The binder covered a mostly helical patch on a group 1 truncated hemoglobin from Alteromonadales, a surface that mixes hydrophobic side chains with polar and charged ones. The binder was a nanobody, numbered here sequentially and not by an antibody scheme. All structures and outcomes were computational predictions, and none was checked by experiment.

Target: MQWPALIVLVILLTACSTSTSSSSLYEQIGGSAGTEKLVDAFIQQIGNDELILPYFTDTNVRHFRQGFINHLCDTLDGPCRYEGDNMVQIHTGMRISEADFNRVVDLLINAMNEVGIPQRVQNQILARLTPLRGDIIYL

Starting nanobody: EVQLVESGGGQVETGGSLRLSCQASGSNAGFSNYAWFRQRPGKEREFVATITSSGGRTTYGSSVKGRFTISRDNAKSTVYLQMNSLKPEDTAVYYCYAFTLTDNSWGQGTQVTVSS

Modelled complex:
Amino acid sequence: MQWPALIVLVILLTACSTSTSSSSLYEQIGGSAGTEKLVDAFIQQIGNDELILPYFTDTNVRHFRQGFINHLCDTLDGPCRYEGDNMVQIHTGMRISEADFNRVVDLLINAMNEVGIPQRVQNQILARLTPLRGDIIYL
Amino acid sequence: EVQLVESGGGQVETGGSLRLSCQASGSNAGFSNYAWFRQRPGKEREFVATITSSGGRTTYGSSVKGRFTISRDNAKSTVYLQMNSLKPEDTAVYYCYAFTLTDNSWGQGTQVTVSS
């Protein structure tokens, strides 16, 4: 008789359920603070890259940083609205090759690793950014 | 903001060495990444070398790797480019470049001429 009461108590203790709520990619990378950390790591990656730094040296770094933070926030379903120049307008005349684009993607991946973004989340971020490739290369 | 002044340029014979200096000043000088670029006659400006704000990572252009060394001395707020085994094709104006997360700056450049 005492054994059935212990089994019932154990069953009650195992009735804990966790509510899983869907969160945006923006929230998954840490919202505003996490997005800033990612962009700052990405800028450091660019600053140490032989192939990409030359594209960056004529860029206003403050404006690039603010623009990319806002662009990621919008792209990753954050509360922001990117209203800056589109990718075609930004990259026209830069003559970015496919190899250069792939290098920039590698630098972004390195930045995501540095700030501790899990691989599954990184893959989702890259999937959101992939459609922009055609608006960047060979312009 | 960072202000940059290059020095140490001049004439040198093929196979010789020069050391360029870039004196940095301003509130962000210790937090800046630094690079050297050069512009050869009739060419676009090209990457030479970069050094992180920590000094722990350096990167070199393929045409100078193994011959040039970038370094920094934070006590003197100075960035160096040691150029060894110089060739006529190293003749250029050399520019110091600094950037932080919010700003970037160029020096005015120093001429290096490598004679045959």

At the start, the nanobody's CDR3 lay against target D40, I43, Q44 and V61, CDR1 and CDR2 reached Q44, G47 and N48, and framework aromatics covered L53, P54 and T57. Each mutant was compared with the parent sequence, the best design up to that point. Replacements always refer to the nanobody.

The first mutant was T100S+L101P, in CDR3. T100 had grazed target V61, and L101 had packed against D40, I43 and Q44. The pair was predicted to be beneficial and became the parent sequence. P101 kept the leucine's partners, and binder T102 gained a backbone hydrogen bond to target R62, although binder N104 lost one to T57. Proline may have stiffened the loop, but the replacements were not separated.

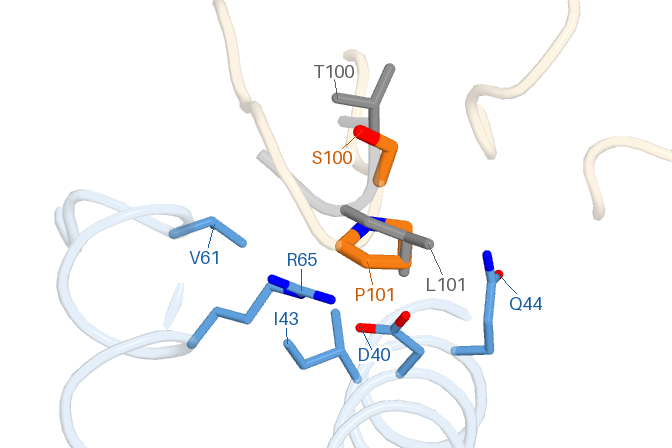
T100S+L101P near target D40, I43, Q44 and V61, with old side chains gray, new ones orange and target residues blue. The close-ups each come from a single predicted structure, whose polar contacts are dashed; the discussion ignores those that don't recur across predictions.

S32D+N33D+P101Y altered CDR1 and CDR3 together. S32 had no stable contact, N33 brushed target Q44, G47 and N48, and P101 rested on D40, I43 and Q44. Predicted binding was greatly reduced. No reliable binding mode emerged, and either the added charges or the bulky ring could have been responsible.

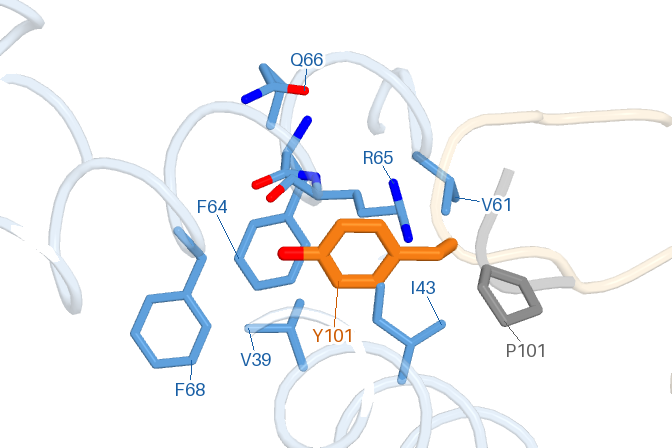
P101Y overlaid on the earlier pose, near target I43, V61 and R65.

In F31W+N33D, both original CDR1 residues had been marginal contacts, F31 with target Q44 and N33 with Q44, G47 and N48. This mutant was predicted to bind far more weakly and could not be placed with confidence. The shared N33D became a suspect, perhaps because a carboxylate cannot donate hydrogen bonds as an amide does, but it was never tried alone.

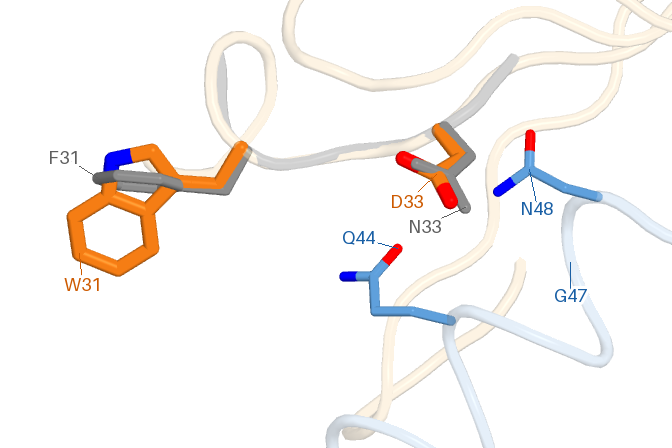
F31W+N33D overlaid on the earlier pose, near target Q44, G47 and N48.

F99W changed a CDR3 residue seated in a hydrophobic pocket formed by target I43, I46, G47, L53, F56 and V61. It was expected to hurt. Tryptophan kept these contacts and added a hydrogen bond to the I43 backbone, so the cost may have come from crowding by the larger ring.

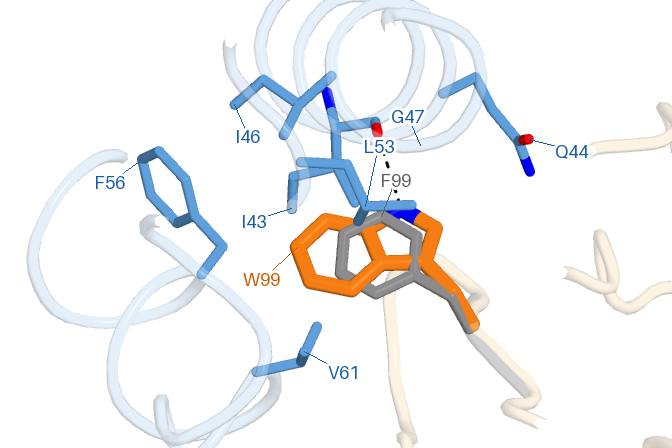
F99W among target I43, I46, L53, F56 and V61.

F99Y added only a hydroxyl to the ring in that pocket. It was predicted to be strongly deleterious. The nanobody lost its defined pose, plausibly because the hydroxyl was awkward to bury among nonpolar side chains.

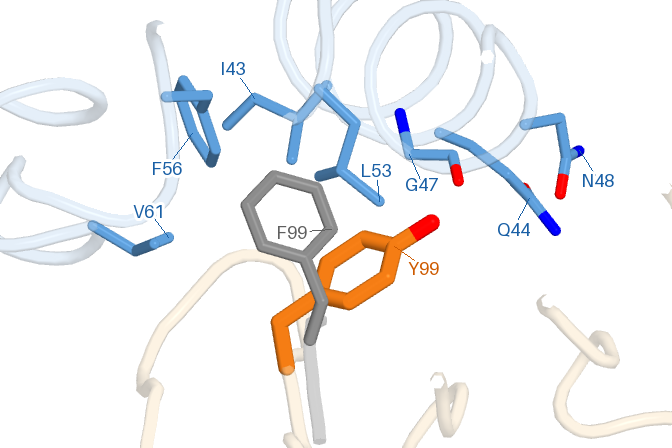
F99Y near target I43, G47, L53 and F56.

Y97V+F99Y combined that replacement with a smaller residue at CDR3 position 97, where tyrosine had covered target L53 and T57. The pair was expected to reduce affinity severely. Again the pose was uncertain, and since F99Y alone had done as much, little was learned about valine.

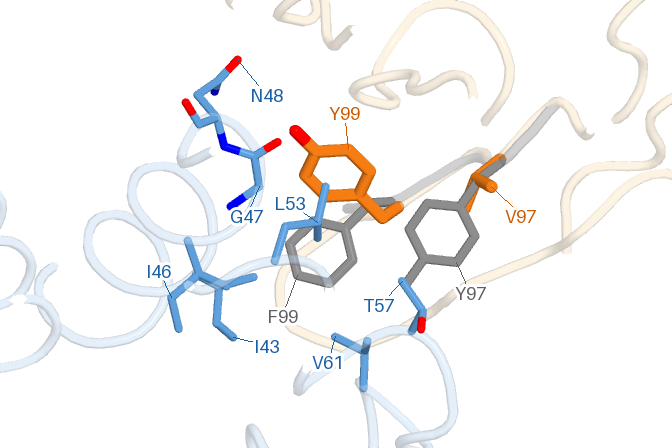
Y97V+F99Y overlaid on the earlier pose, near target I43, L53 and T57.

N104L replaced a CDR3 asparagine that hydrogen-bonded to the backbone of target T59 and packed against V61. Predicted binding fell sharply, with no dependable pose. Leucine is similar in size but its side chain cannot hydrogen-bond, which suggested that this target loop needed a polar partner.

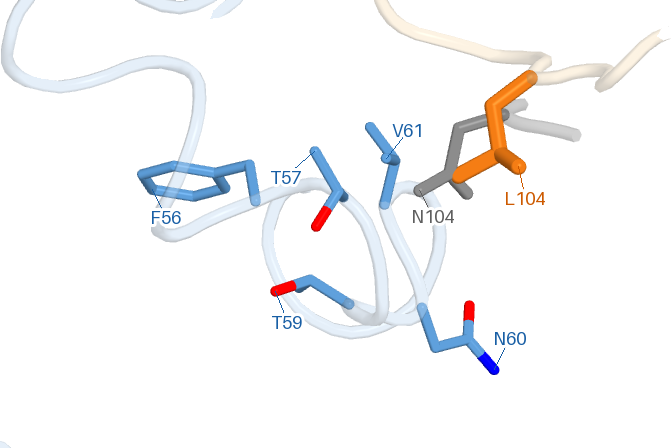
N104L beside target T57, T59 and V61.

F99L returned to the phenylalanine in the pocket between target I43, L53, F56 and V61. This mutant was predicted to bind more tightly and became the parent sequence. Leucine retained I43, F56 and V61 but gave up I46, G47 and L53, while binder P101 left I43. A smaller nonpolar side chain probably fitted with less strain, even though it touched less.

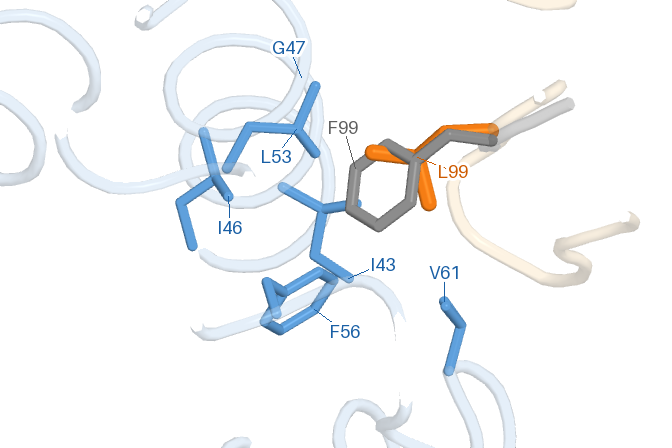
F99L among target I43, L53, F56 and V61.

Y97N+L99V+S100H changed residues that had respectively covered target L53 and T57, occupied the pocket, and grazed I43 and V61. The combination was expected to hurt badly. No credible complex was obtained. Lost hydrophobic packing was a plausible cause, though no one replacement could be blamed.

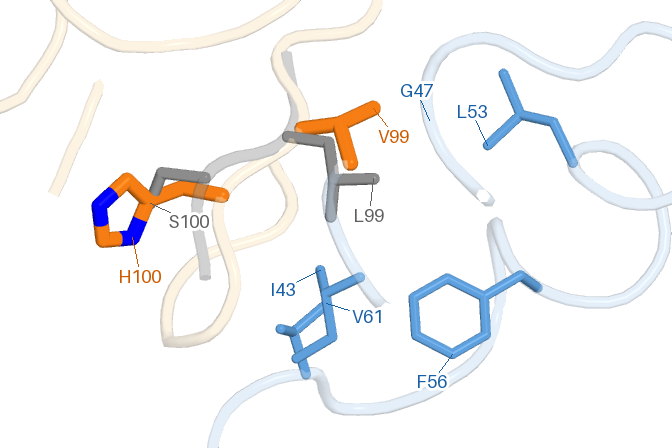
L99V and S100H overlaid on the earlier pose, near target I43, F56 and V61.

Next came S32D+P101S+D103R. S32 had lacked a steady partner, P101 had packed on target D40 and Q44, and D103 had just reached V61. Predicted binding was improved, and all three were carried into the parent sequence. D32 now packed against Q44 and S101 hydrogen-bonded to D40, while R103 remained peripheral and binder T102 lost its bond to R62. The tolerance of D32 added to the earlier suspicion of N33D.

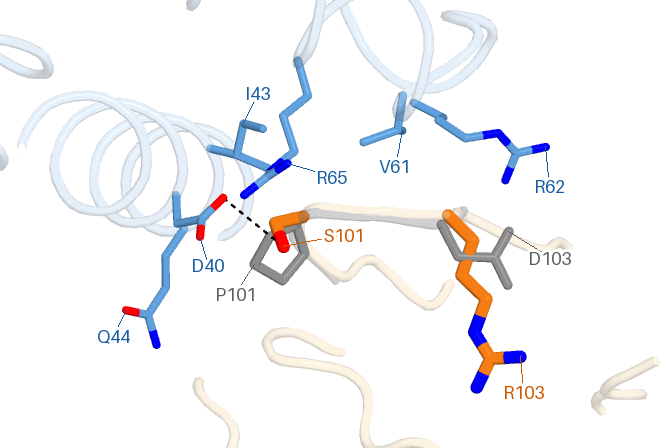
P101S and D103R near target D40, Q44, V61 and R62.

S101P reversed one of those replacements, removing the serine that bonded to target D40. It was predicted to be neutral, and the parent sequence was kept. Proline still packed on D40 without the hydrogen bond, so the preceding gain probably owed more to S32D, D103R or both.

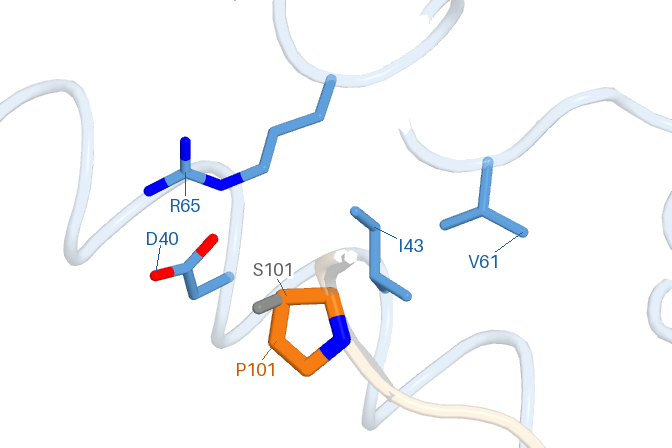
S101P near target D40, I43 and R65.

R57I+S101P paired that reversal with a change in CDR2, where R57 had lain against target N48. Predicted binding was essentially unchanged. I57 only skimmed N48 and P101 stayed on D40, suggesting that the arginine's contact contributed little.

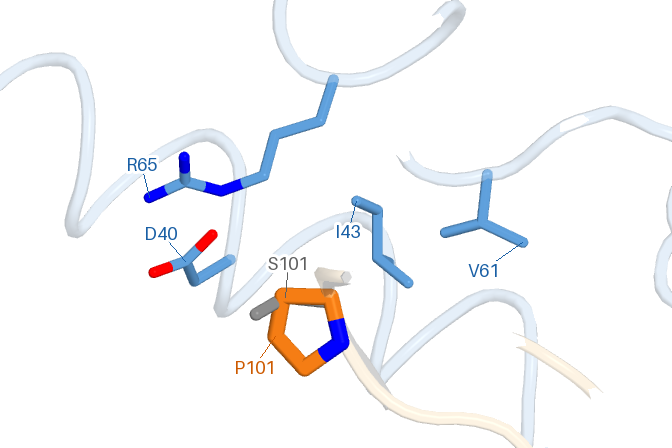
S101P, from R57I+S101P, near target D40 and I43.

T52N+R57I+S101P additionally replaced CDR2 residue T52, which had been in light contact with target N48. This combination was expected neither to help nor to hurt. N52 stayed marginal, I57 had no lasting contact, and P101 again met D40. This edge of CDR2 appeared permissive.

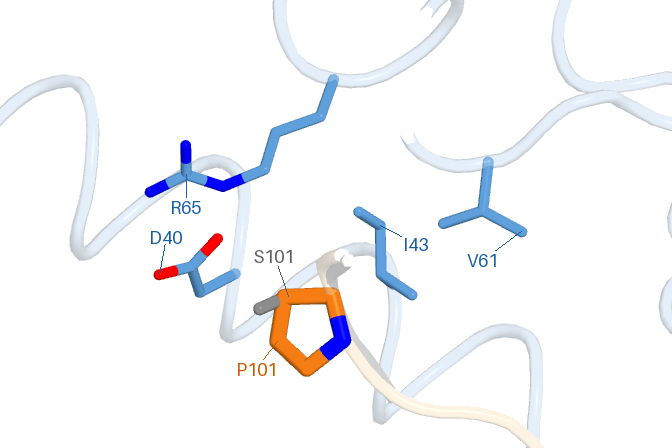
S101P, from T52N+R57I+S101P, near target D40 and I43.

L99Y exchanged the leucine packed against target I43, F56 and V61. A large loss of affinity was predicted. As with F99Y, the nanobody found no settled position, consistent with a pocket that disfavored a bulky ring with a polar tip.

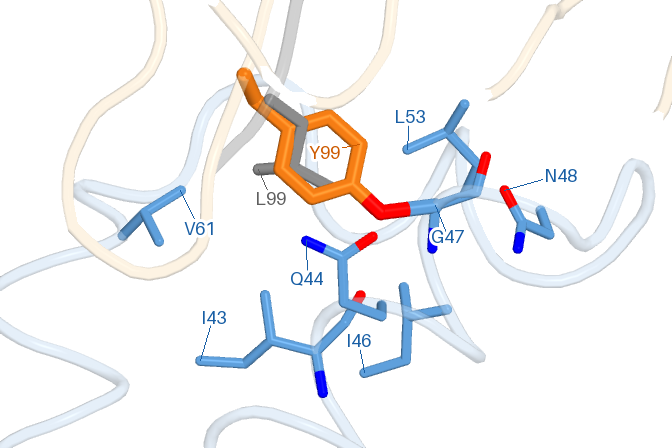
L99Y near target I43, L53 and V61.

S101P+T102D+N104Q lay entirely within CDR3. S101 had bonded to target D40, T102 had brushed V61, R62 and R65, and N104, touching V61, had bonded to the T57 and T59 backbone in this parent sequence. The set was predicted to be neutral and was not retained. Q104 bonded to the backbone of T59 and V61, D102 made a backbone hydrogen bond with R62, and binder D32 gained a bond to Q44. Unlike leucine, glutamine preserved an amide at 104, which may explain why it was tolerated.

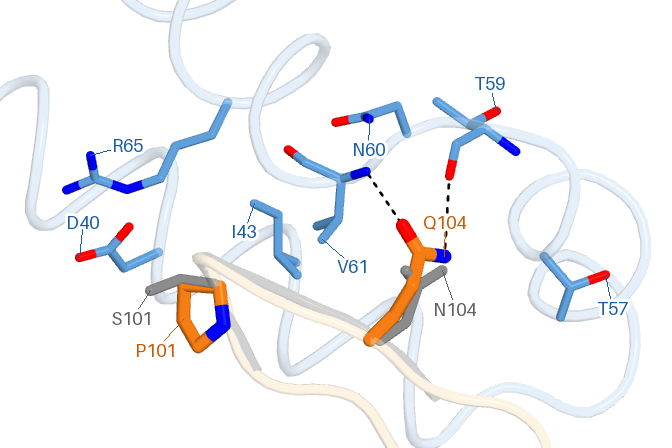
S101P and N104Q near target D40, T57, T59 and V61.

In T50N+L99R, the CDR2 threonine had bonded to the backbone of target G47 and packed on N48, while the leucine had occupied the pocket. The pair was predicted to be highly deleterious and gave no trustworthy pose. Burying a charge at 99 was the likelier cause, although T50N could have contributed.

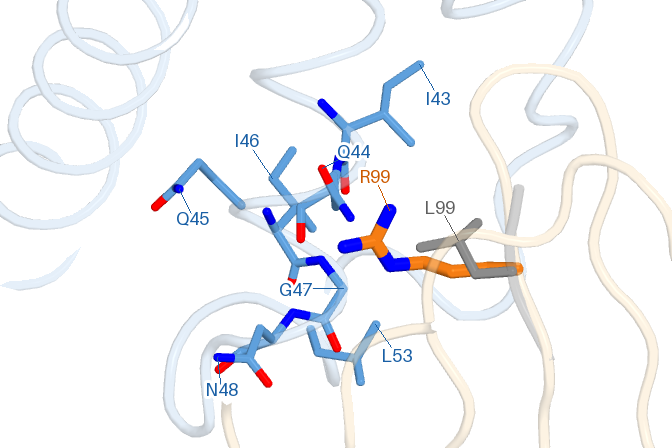
L99R overlaid on the earlier pose, near target I43, G47 and L53.

S101Y+T102D replaced the serine bonded to target D40 and the threonine bordering V61, R62 and R65. It was expected to reduce affinity. Y101 packed on D40 and R65, and D102 formed a salt bridge with R62, but binder D32 left Q44 and binder R45 lost its salt bridge to target D58. Because D102 had been tolerated before, the bulky tyrosine may have shifted the nanobody.

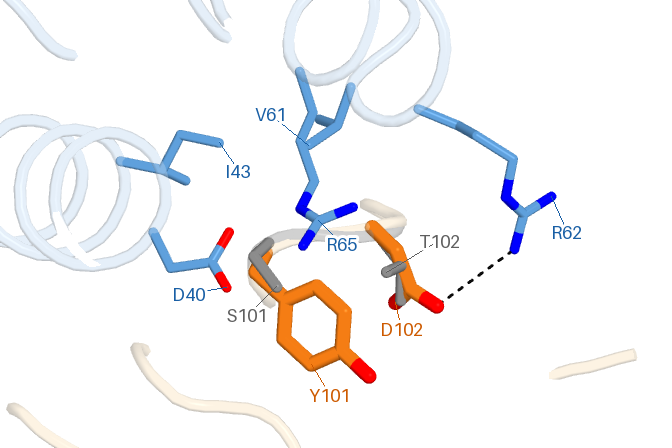
S101Y+T102D near target D40, R62 and R65.

R57I on its own removed the arginine lying against target N48. Predicted binding stayed about the same, so the parent sequence stood. Isoleucine made only glancing contact with N48, again implying a minor role for this position.

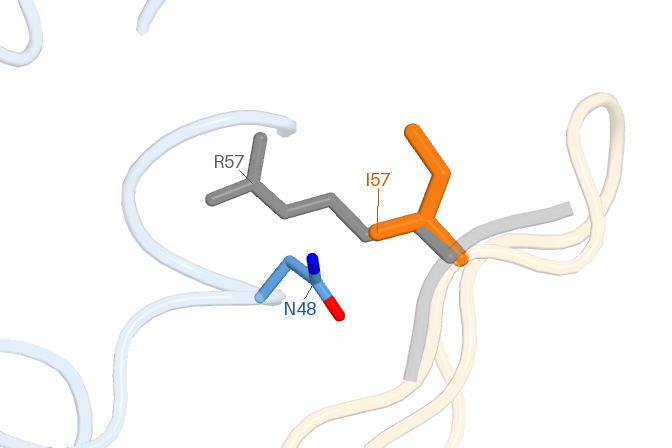
R57I beside target N48.

The best design therefore carried S32D+F99L+T100S+L101S+D103R. It was predicted to bind far more tightly than the starting nanobody, with a confidently modelled interface.

Final nanobody: EVQLVESGGGQVETGGSLRLSCQASGSNAGFDNYAWFRQRPGKEREFVATITSSGGRTTYGSSVKGRFTISRDNAKSTVYLQMNSLKPEDTAVYYCYALSSTRNSWGQGTQVTVSS

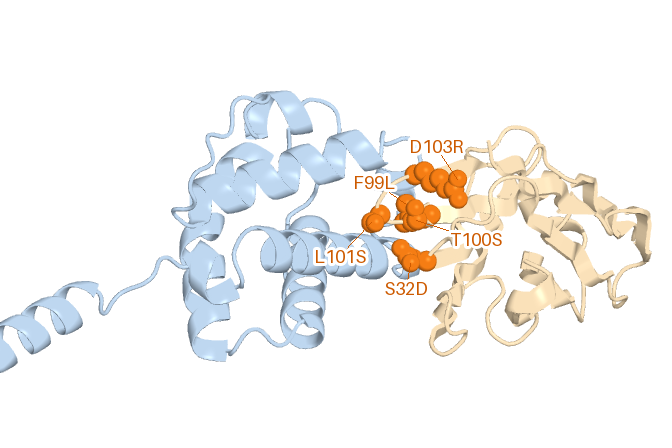
The final complex, with the target pale blue, the nanobody pale orange and side chains that differ from the start as orange spheres.

For this target, the predictions favored a medium-sized nonpolar side chain at binder position 99, against target I43, F56 and V61, with leucine the best of those tried. They also favored an amide at 104, facing the backbone around target T59. Serine or proline served equally beside target D40 at 101, and binder positions 52 and 57 were tolerant. D32 and R103 were favored together, with their separate roles unresolved.

The modelled interface also rested on binder F37, F47, Y97 and W106 over target L53, P54 and T57, on binder N33, T50 and T59 bonding to the backbone of target Q44, G47 and N48, and on binder R45 pairing with target D58. None of these was tested alone. The predictions argued against tyrosine or tryptophan at 99 and leucine at 104 and, less certainly, against arginine at 99, aspartate at 33 and tyrosine at 101. An extra hydrogen bond or salt bridge did not by itself improve predicted binding.